Interviewer: The target is RNA polymerase sigma-70 factor, and its site poses a chemical problem: how to cover hydrophobic side chains on helices and loops while accommodating the charged and polar groups among them.

The target sequence is: MQRSTYTSQLDELNDEVLLEQFRQGNTLAFEELYKRFWGVLYLQAYRILTQEEDAQDIVQEVFTALWTKAANIQLSGSLAAYLYAATRNRVLNMLASKRTYQTHLSSLKHFLSGTNNNSLQYITEKEITARMEREIRALPAKMREVFELSRKTSLTHKEIAHQLQLSQETVKKQISNAIRTLRHKMAHFPFFL

The starting minibinder, of 63 residues, is: SEAVRDVFLAVKYLLSQYKKGKIDAEFAIRIFSDVSDEFRDSSPEDRETIDTLFLYLEIMVSD

Predicted starting complex, target first:
Amino acid sequence: MQRSTYTSQLDELNDEVLLEQFRQGNTLAFEELYKRFWGVLYLQAYRILTQEEDAQDIVQEVFTALWTKAANIQLSGSLAAYLYAATRNRVLNMLASKRTYQTHLSSLKHFLSGTNNNSLQYITEKEITARMEREIRALPAKMREVFELSRKTSLTHKEIAHQLQLSQETVKKQISNAIRTLRHKMAHFPFFL
Amino acid sequence: SEAVRDVFLAVKYLLSQYKKGKIDAEFAIRIFSDVSDEFRDSSPEDRETIDTLFLYLEIMVSD
Repeated sequence: MQRSTYTSQLDELNDEVLLEQFRQGNTLAFEELYKRFWGVLYLQAYRILTQEEDAQDIVQEVFTALWTKAANIQLSGSLAAYLYAATRNRVLNMLASKRTYQTHLSSLKHFLSGTNNNSLQYITEKEITARMEREIRALPAKMREVFELSRKTSLTHKEIAHQLQLSQETVKKQISNAIRTLRHKMAHFPFFL
Repeated sequence: SEAVRDVFLAVKYLLSQYKKGKIDAEFAIRIFSDVSDEFRDSSPEDRETIDTLFLYLEIMVSD
């Protein structure tokens, strides 16, 4: 009896009252908001994205943001309007990112499949890799050692510093200097040819 | 060798688009990572070359 009355009471509260109860620590109020909106937000996302996994990810992100930002959200209208706008904005960002990515990926795949029918000489991967190796080996010995540890292992700057008996500041500086040196040395290589 | 050639051409394409302002550094790295994942099972020698080409891309698009 009392459990049924309690559940009906949450079911009957408007969305904004539920949000305020969640702000005050009532996580059952958040569960009620989730039940109210999950399906409609999912359909909103799916209608545009047409991919179940993507639509689920969008809705999950919306509710995660609601959970984490509840105290800071300023509603200019209804909570429903906020949730629909948050969902729509995330869908549009994902769609735009996917279109731009697919356009470039498609152009890249077309470039790869349609090139080099002739035996024309290109600047080869061997020329670039040989130049990179040469310039890495030309780095000062300490700089090279730090840089290669950073690139060839999963060691953090702190761990590299410990292994080489250097300060973390020195490790960061050596890596930054190595990158700057390599970028300068490689800048004259015709990379688009 | 075919994997290395394809990765190299991808680097050329991405750097060209980056230099033209059509993509930014983060986007170039993301596309390259997806392309290079297709060659995860390459020989150790090819893998090392691919890693060097990735390093080259990262250096050239860094700020």

How do they meet?

Designer: Binder helices 1 and 2 lie along the target helix bearing Y101 and L108. Helix 1 also reaches target E125, while helix 3 covers target M132 and R183. All structures and binding outcomes here come from computation, not measurement. Each mutant is compared with the parent sequence, the best design so far.

Interviewer: What does S16→A do?

Designer: Predicted affinity is about the same. In helix 1, serine grazes target F191, whereas alanine rests against target F192. Binder E58 loses its salt bridge to target R151, and the parent sequence stays.

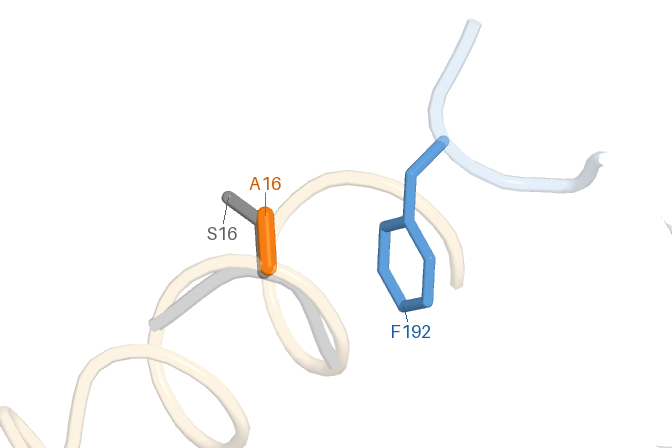
S16→A near target F192, with the old side chain gray, the new one orange and target residues blue. Dashes in these pictures mark polar contacts in a single prediction; some don't hold up in repeat predictions, and the text doesn't count them.

Interviewer: And Y13→T with K19→R?

Designer: The pair is computed to be unfavorable and is dropped. In helix 1, Y13 hydrogen-bonds to target H104 and touches S107 and L108, while K19 meets target F191. The mutant cannot be placed reliably, so its contacts offer no explanation.

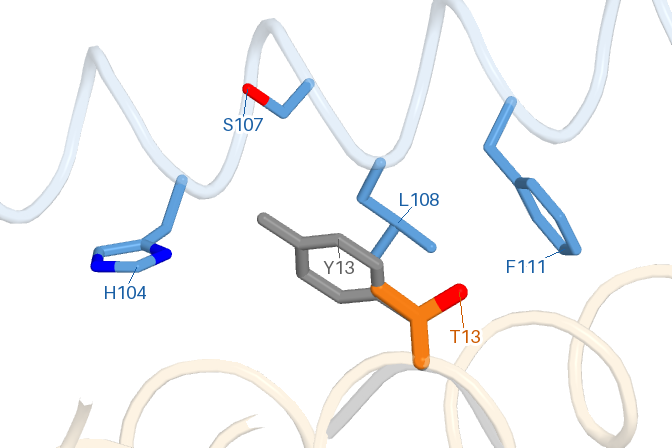
Y13→T laid onto the parent's pose, with target H104, S107, L108 and F111.

Interviewer: What about L9→K and L15→M?

Designer: The predicted effect is neutral, so neither is kept. Lysine retains leucine's contacts with target F111 and L112, presumably through its hydrocarbon stem. Further along helix 1, methionine only brushes target F191, which L15 rests against.

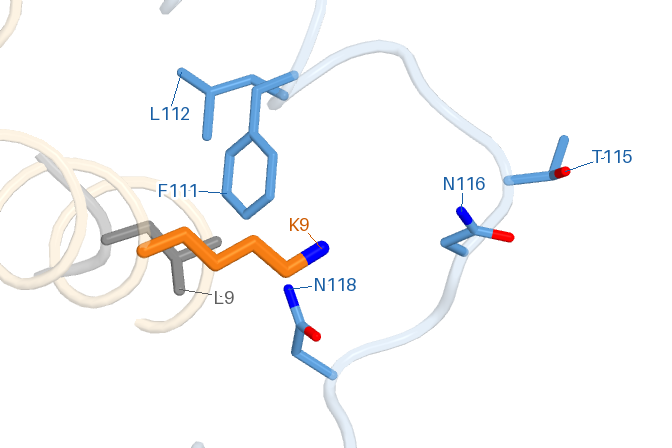
L9→K beside target F111, L112 and T115.

Interviewer: How do A10→S and S62→E fare?

Designer: Computed binding hardly changes, and the parent sequence stands. Position 10 still touches target L108. Loop position 62 hydrogen-bonds to target R183 through its backbone, which may explain why the side chain can vary.

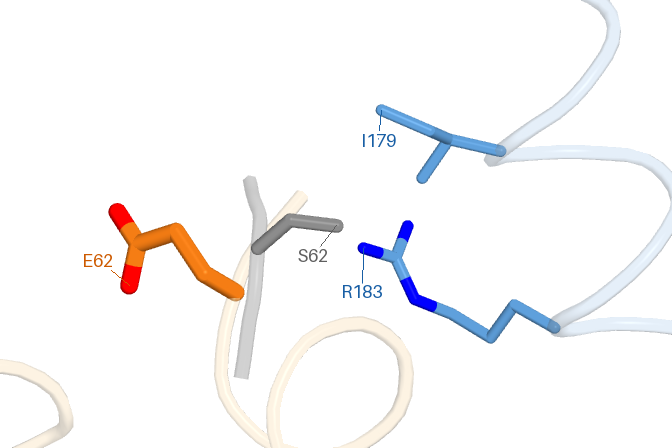
S62→E with target I179 and R183.

Interviewer: Take A10→Y with I23→N.

Designer: Predicted affinity is similar, and neither carries forward. Tyrosine reaches target L105 as well as L108, but loop residue 23 lets go of target H104. The binder shifts, and its F27 and D34 lose target Y101, so gains and losses may cancel.

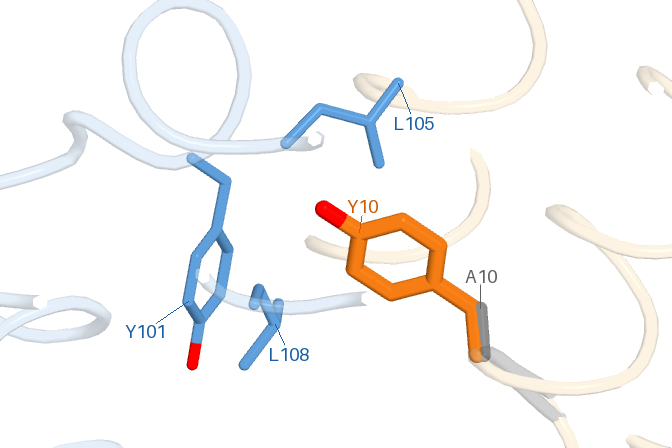
A10→Y near target Y101, L105 and L108, with the old binder laid onto the new pose.

Interviewer: What happens with L53→H and M60→F?

Designer: This mutant is a poorer predicted binder and is set aside. In helix 3, L53 lies against target E125 and T129, and M60 against target M186. No dependable pose emerges, and this pair alone cannot show which mutation is responsible.

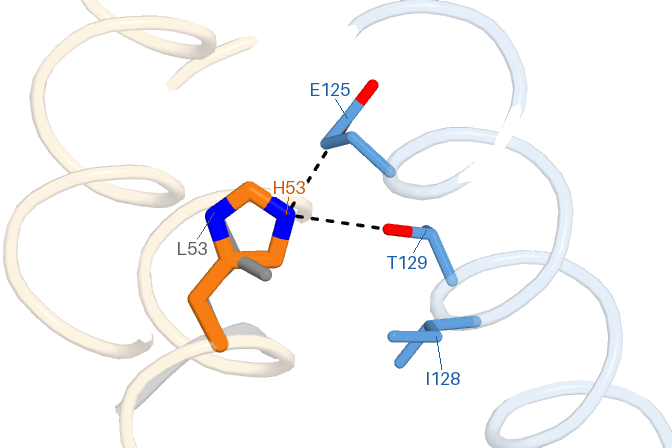
L53→H with target E125, I128 and T129.

Interviewer: And L9→F with R30→H?

Designer: They are computed to be neutral, leaving the parent sequence in place. Phenylalanine keeps target F111 and L112 and adds Q121. In helix 2, histidine gives up arginine's faint contact with target Y101.

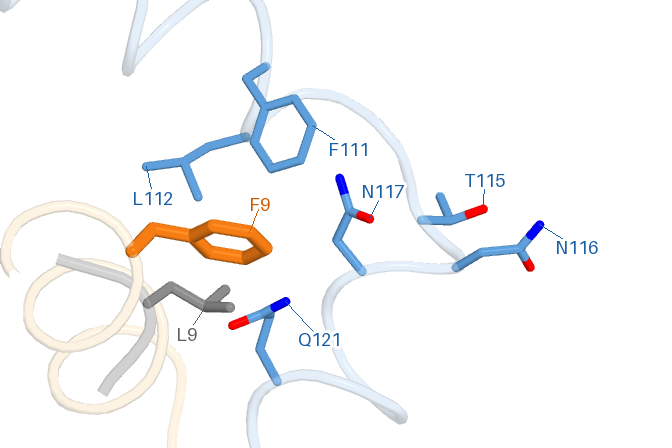
L9→F among target F111, L112 and Q121.

Interviewer: What about M60→F alone?

Designer: Predicted affinity is essentially unchanged, so it is not adopted. The ring keeps target M186 and adds R183 and A187. This tolerance points to L53→H in the earlier pair, perhaps because polar histidine fits leucine's space poorly.

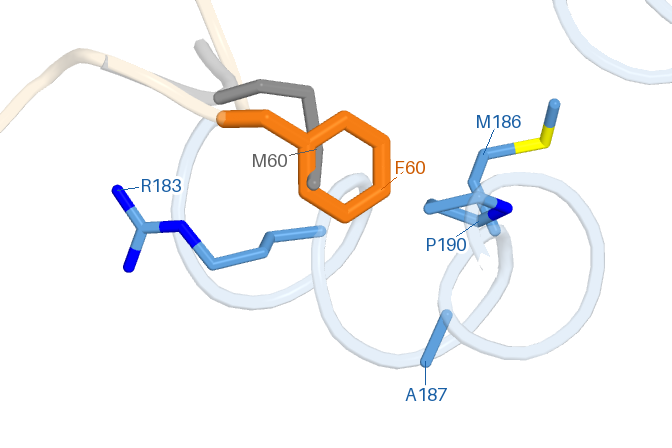
M60→F with target R183, M186 and A187.

Interviewer: How about K12→Q and Y13→F?

Designer: The predicted effect is positive, and both enter the parent sequence. Position 12 leaves target F192 and L193 to hydrogen-bond with Q121. Without its hydroxyl, ring 13 loses the bond to target H104 but keeps S107 and L108 and gains F111. That largely nonpolar patch plausibly suits phenylalanine, though neither mutation can take sole credit.

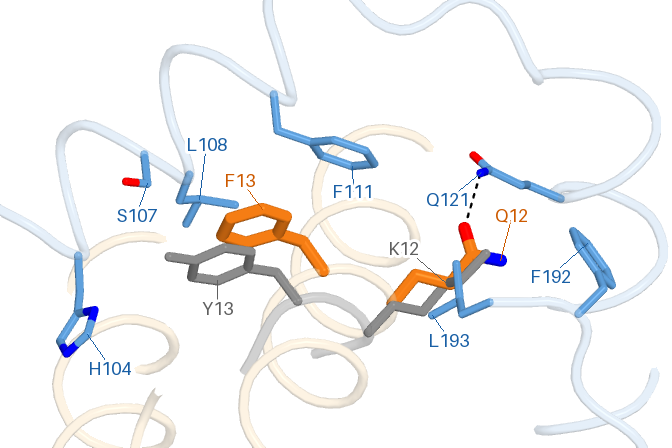
K12→Q and Y13→F with target H104, L108, F111, Q121 and L193.

Interviewer: What does V4→L do?

Designer: Predicted affinity is higher, and L4 is carried forward. Both side chains touch target E125 from helix 1. The longer leucine may fit glutamate's hydrocarbon portion better, but the contacts do not establish why.

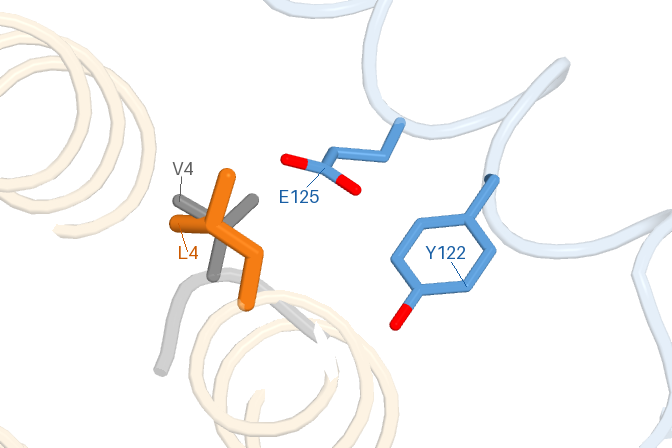
V4→L near target Y122 and E125.

Interviewer: And M60→D?

Designer: It is computed to be strongly unfavorable, so M60 stays. Methionine now lies against target R183, whereas aspartate finds no lasting contact despite its complementary charge. Binder L55 also loses target R151. Since phenylalanine is tolerated, this position seems to need nonpolar bulk.

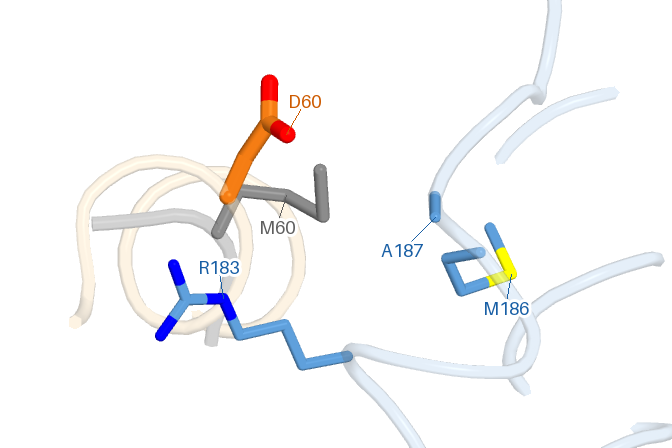
M60→D with target R183, M186 and A187.

Interviewer: What comes of F27→M with S62→L?

Designer: Predicted binding is comparable, and neither is retained. In helix 2, methionine keeps target T100 and Y101 but loses S97 and H104. Leucine preserves the backbone bond to target R183 while giving up serine's side-chain bond.

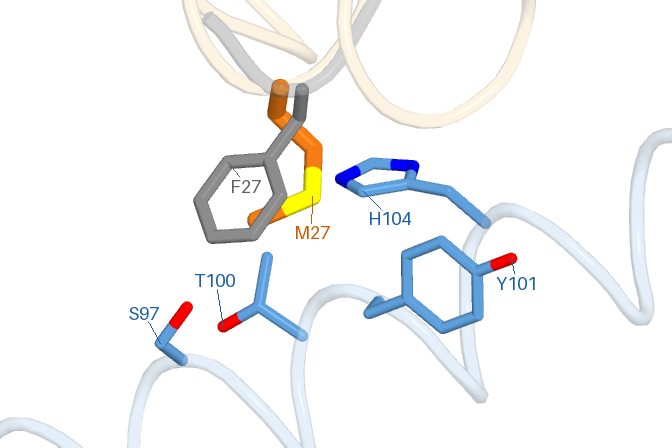
F27→M against target S97, T100, Y101 and H104.

Interviewer: Consider F8→H and F13→I.

Designer: Predicted affinity is far lower, and both are dropped. In helix 1, histidine bonds to the backbone of target I123 but loses Q121, I128 and F191. Isoleucine keeps only target F111, losing S107 and L108, and the binder shifts. Reduced hydrophobic coverage at either position could be responsible.

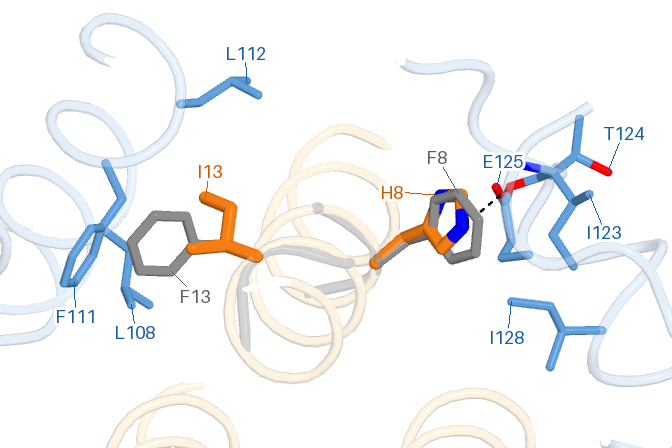
F8→H and F13→I near target L108, F111, I123 and E125, with the old binder laid onto the new pose.

Interviewer: What about K22→S with I31→S?

Designer: This is a much poorer predicted binder, so the parent sequence stands. Loop residue K22 only skims target H104, while I31 in helix 2 nestles against target Y101, H104 and L105. Neither serine holds a contact, and the pose moves. Losing isoleucine seems the likelier cause, though it is not isolated.

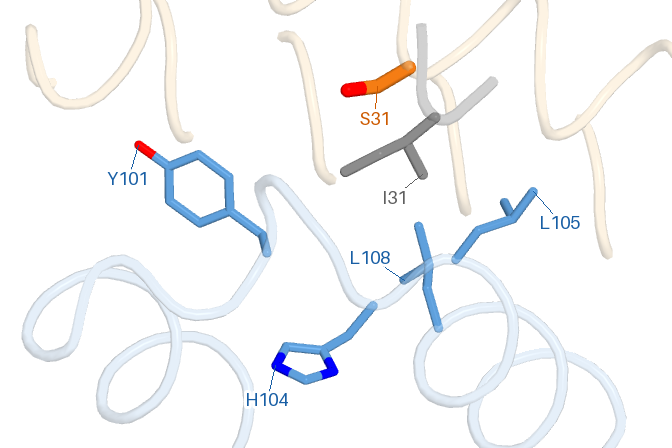
I31→S with target Y101, H104, L105 and L108.

Interviewer: And R30→K with I31→V?

Designer: The predicted effect is strongly negative, and neither is kept. Lysine loses arginine's hydrogen bond to target S97 and scarcely reaches Y101. Valine keeps target Y101 but loses H104 and L105. Both mutations are conservative, suggesting that reach matters on this face of helix 2.

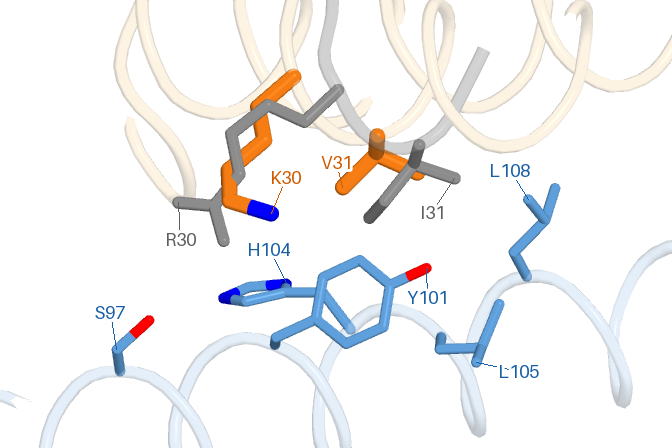
I31→V and R30→K with target S97, Y101, H104 and L105.

Interviewer: How do L9→M and F27→H fare?

Designer: Predicted affinity is lower, so both are discarded. Position 9 trades target L112 and T115 for F111 and N117. Histidine keeps the old ring's neighbors and adds hydrogen bonds to target S97. Elsewhere, binder R5 loses its bond to target N117, and binder F8 loses target F191. The new bonds may not repay the cost of shedding water, but the cause is unresolved.

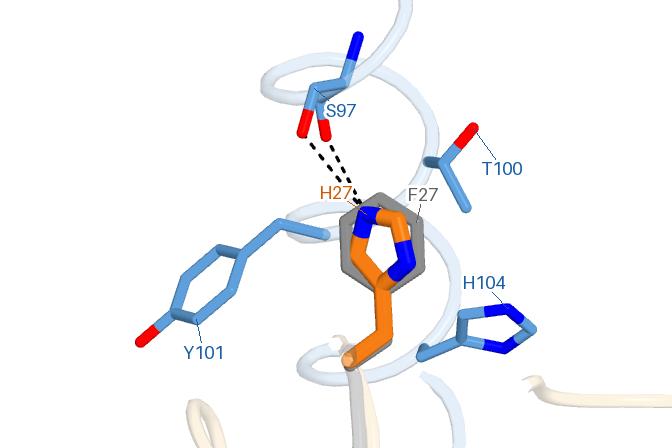
F27→H beside target S97, T100, Y101 and H104.

Interviewer: What does I59→V do?

Designer: It is computed to be neutral and is not adopted. The shorter helix 3 side chain loses target M132 but holds L182 and R183, which apparently suffices.

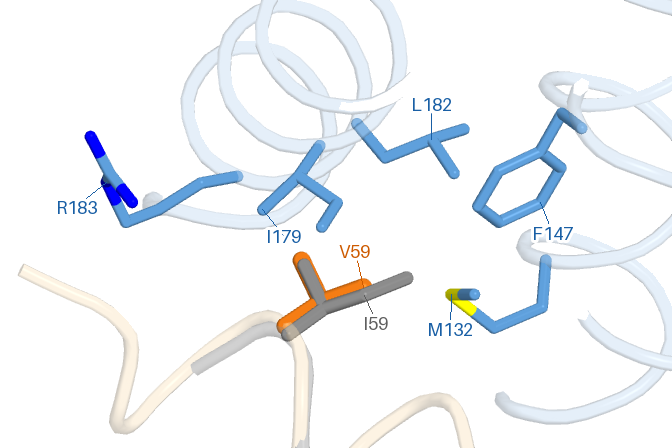
I59→V with target M132, L182 and R183.

Interviewer: And F8→S together with I59→V?

Designer: This mutant is a better predicted binder, and both mutations are kept. Valine behaves as before. Serine retains only target E125 from the ring's broad footprint, but binder L9 gains target Y122, and binder Q12 reaches target I128 and bonds to the backbone of I123. Since I59→V alone is neutral, F8→S probably drives the gain, perhaps by making room for its neighbors in a way histidine cannot.

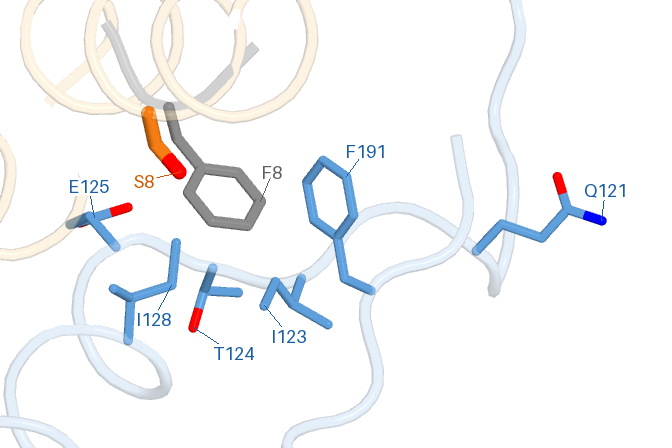
F8→S with target Q121, I123, E125, I128 and F191.

Interviewer: Which design is best overall?

Designer: The one carrying V4→L, F8→S, K12→Q, Y13→F and I59→V. Its predicted affinity is far higher than the starting design's, and its interface is modelled with confidence.

Its sequence is: SEALRDVSLAVQFLLSQYKKGKIDAEFAIRIFSDVSDEFRDSSPEDRETIDTLFLYLEVMVSD

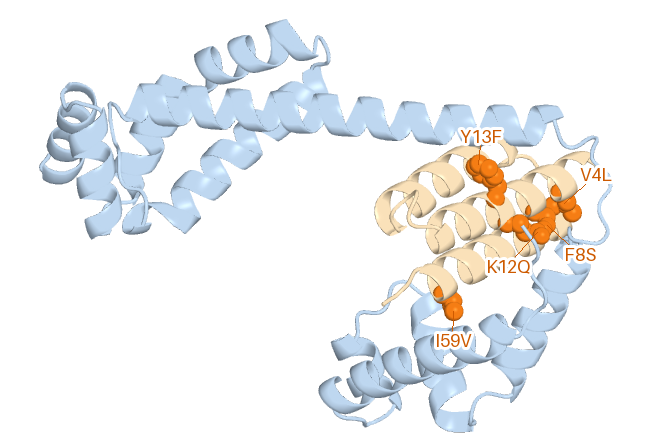
The final complex, with the target pale blue, the binder pale orange and side chains that differ from the start as orange spheres.

Interviewer: What does this target want from a binder?

Designer: The predictions favor nonpolar coverage from all three helices. That means an aromatic ring at binder position 13 against target L108 and F111, isoleucine at 31 against target Y101 and L105, and leucines at 4 and 53 by target E125. Binder L55 and Y56 cover target M132, though neither is varied, and position 60 suits a large hydrophobic side chain beside target R183 and M186.

They also favor a small serine at binder position 8, glutamine at 12 bonding to the target backbone, and arginine at 30 reaching target S97. Binder positions 9, 10, 16, 59 and 62 tolerate some variety. The predictions argue against aspartate at 60 and, less certainly because the mutations come in pairs, against histidine at 53, removing the ring at 13, or shortening 30 and 31.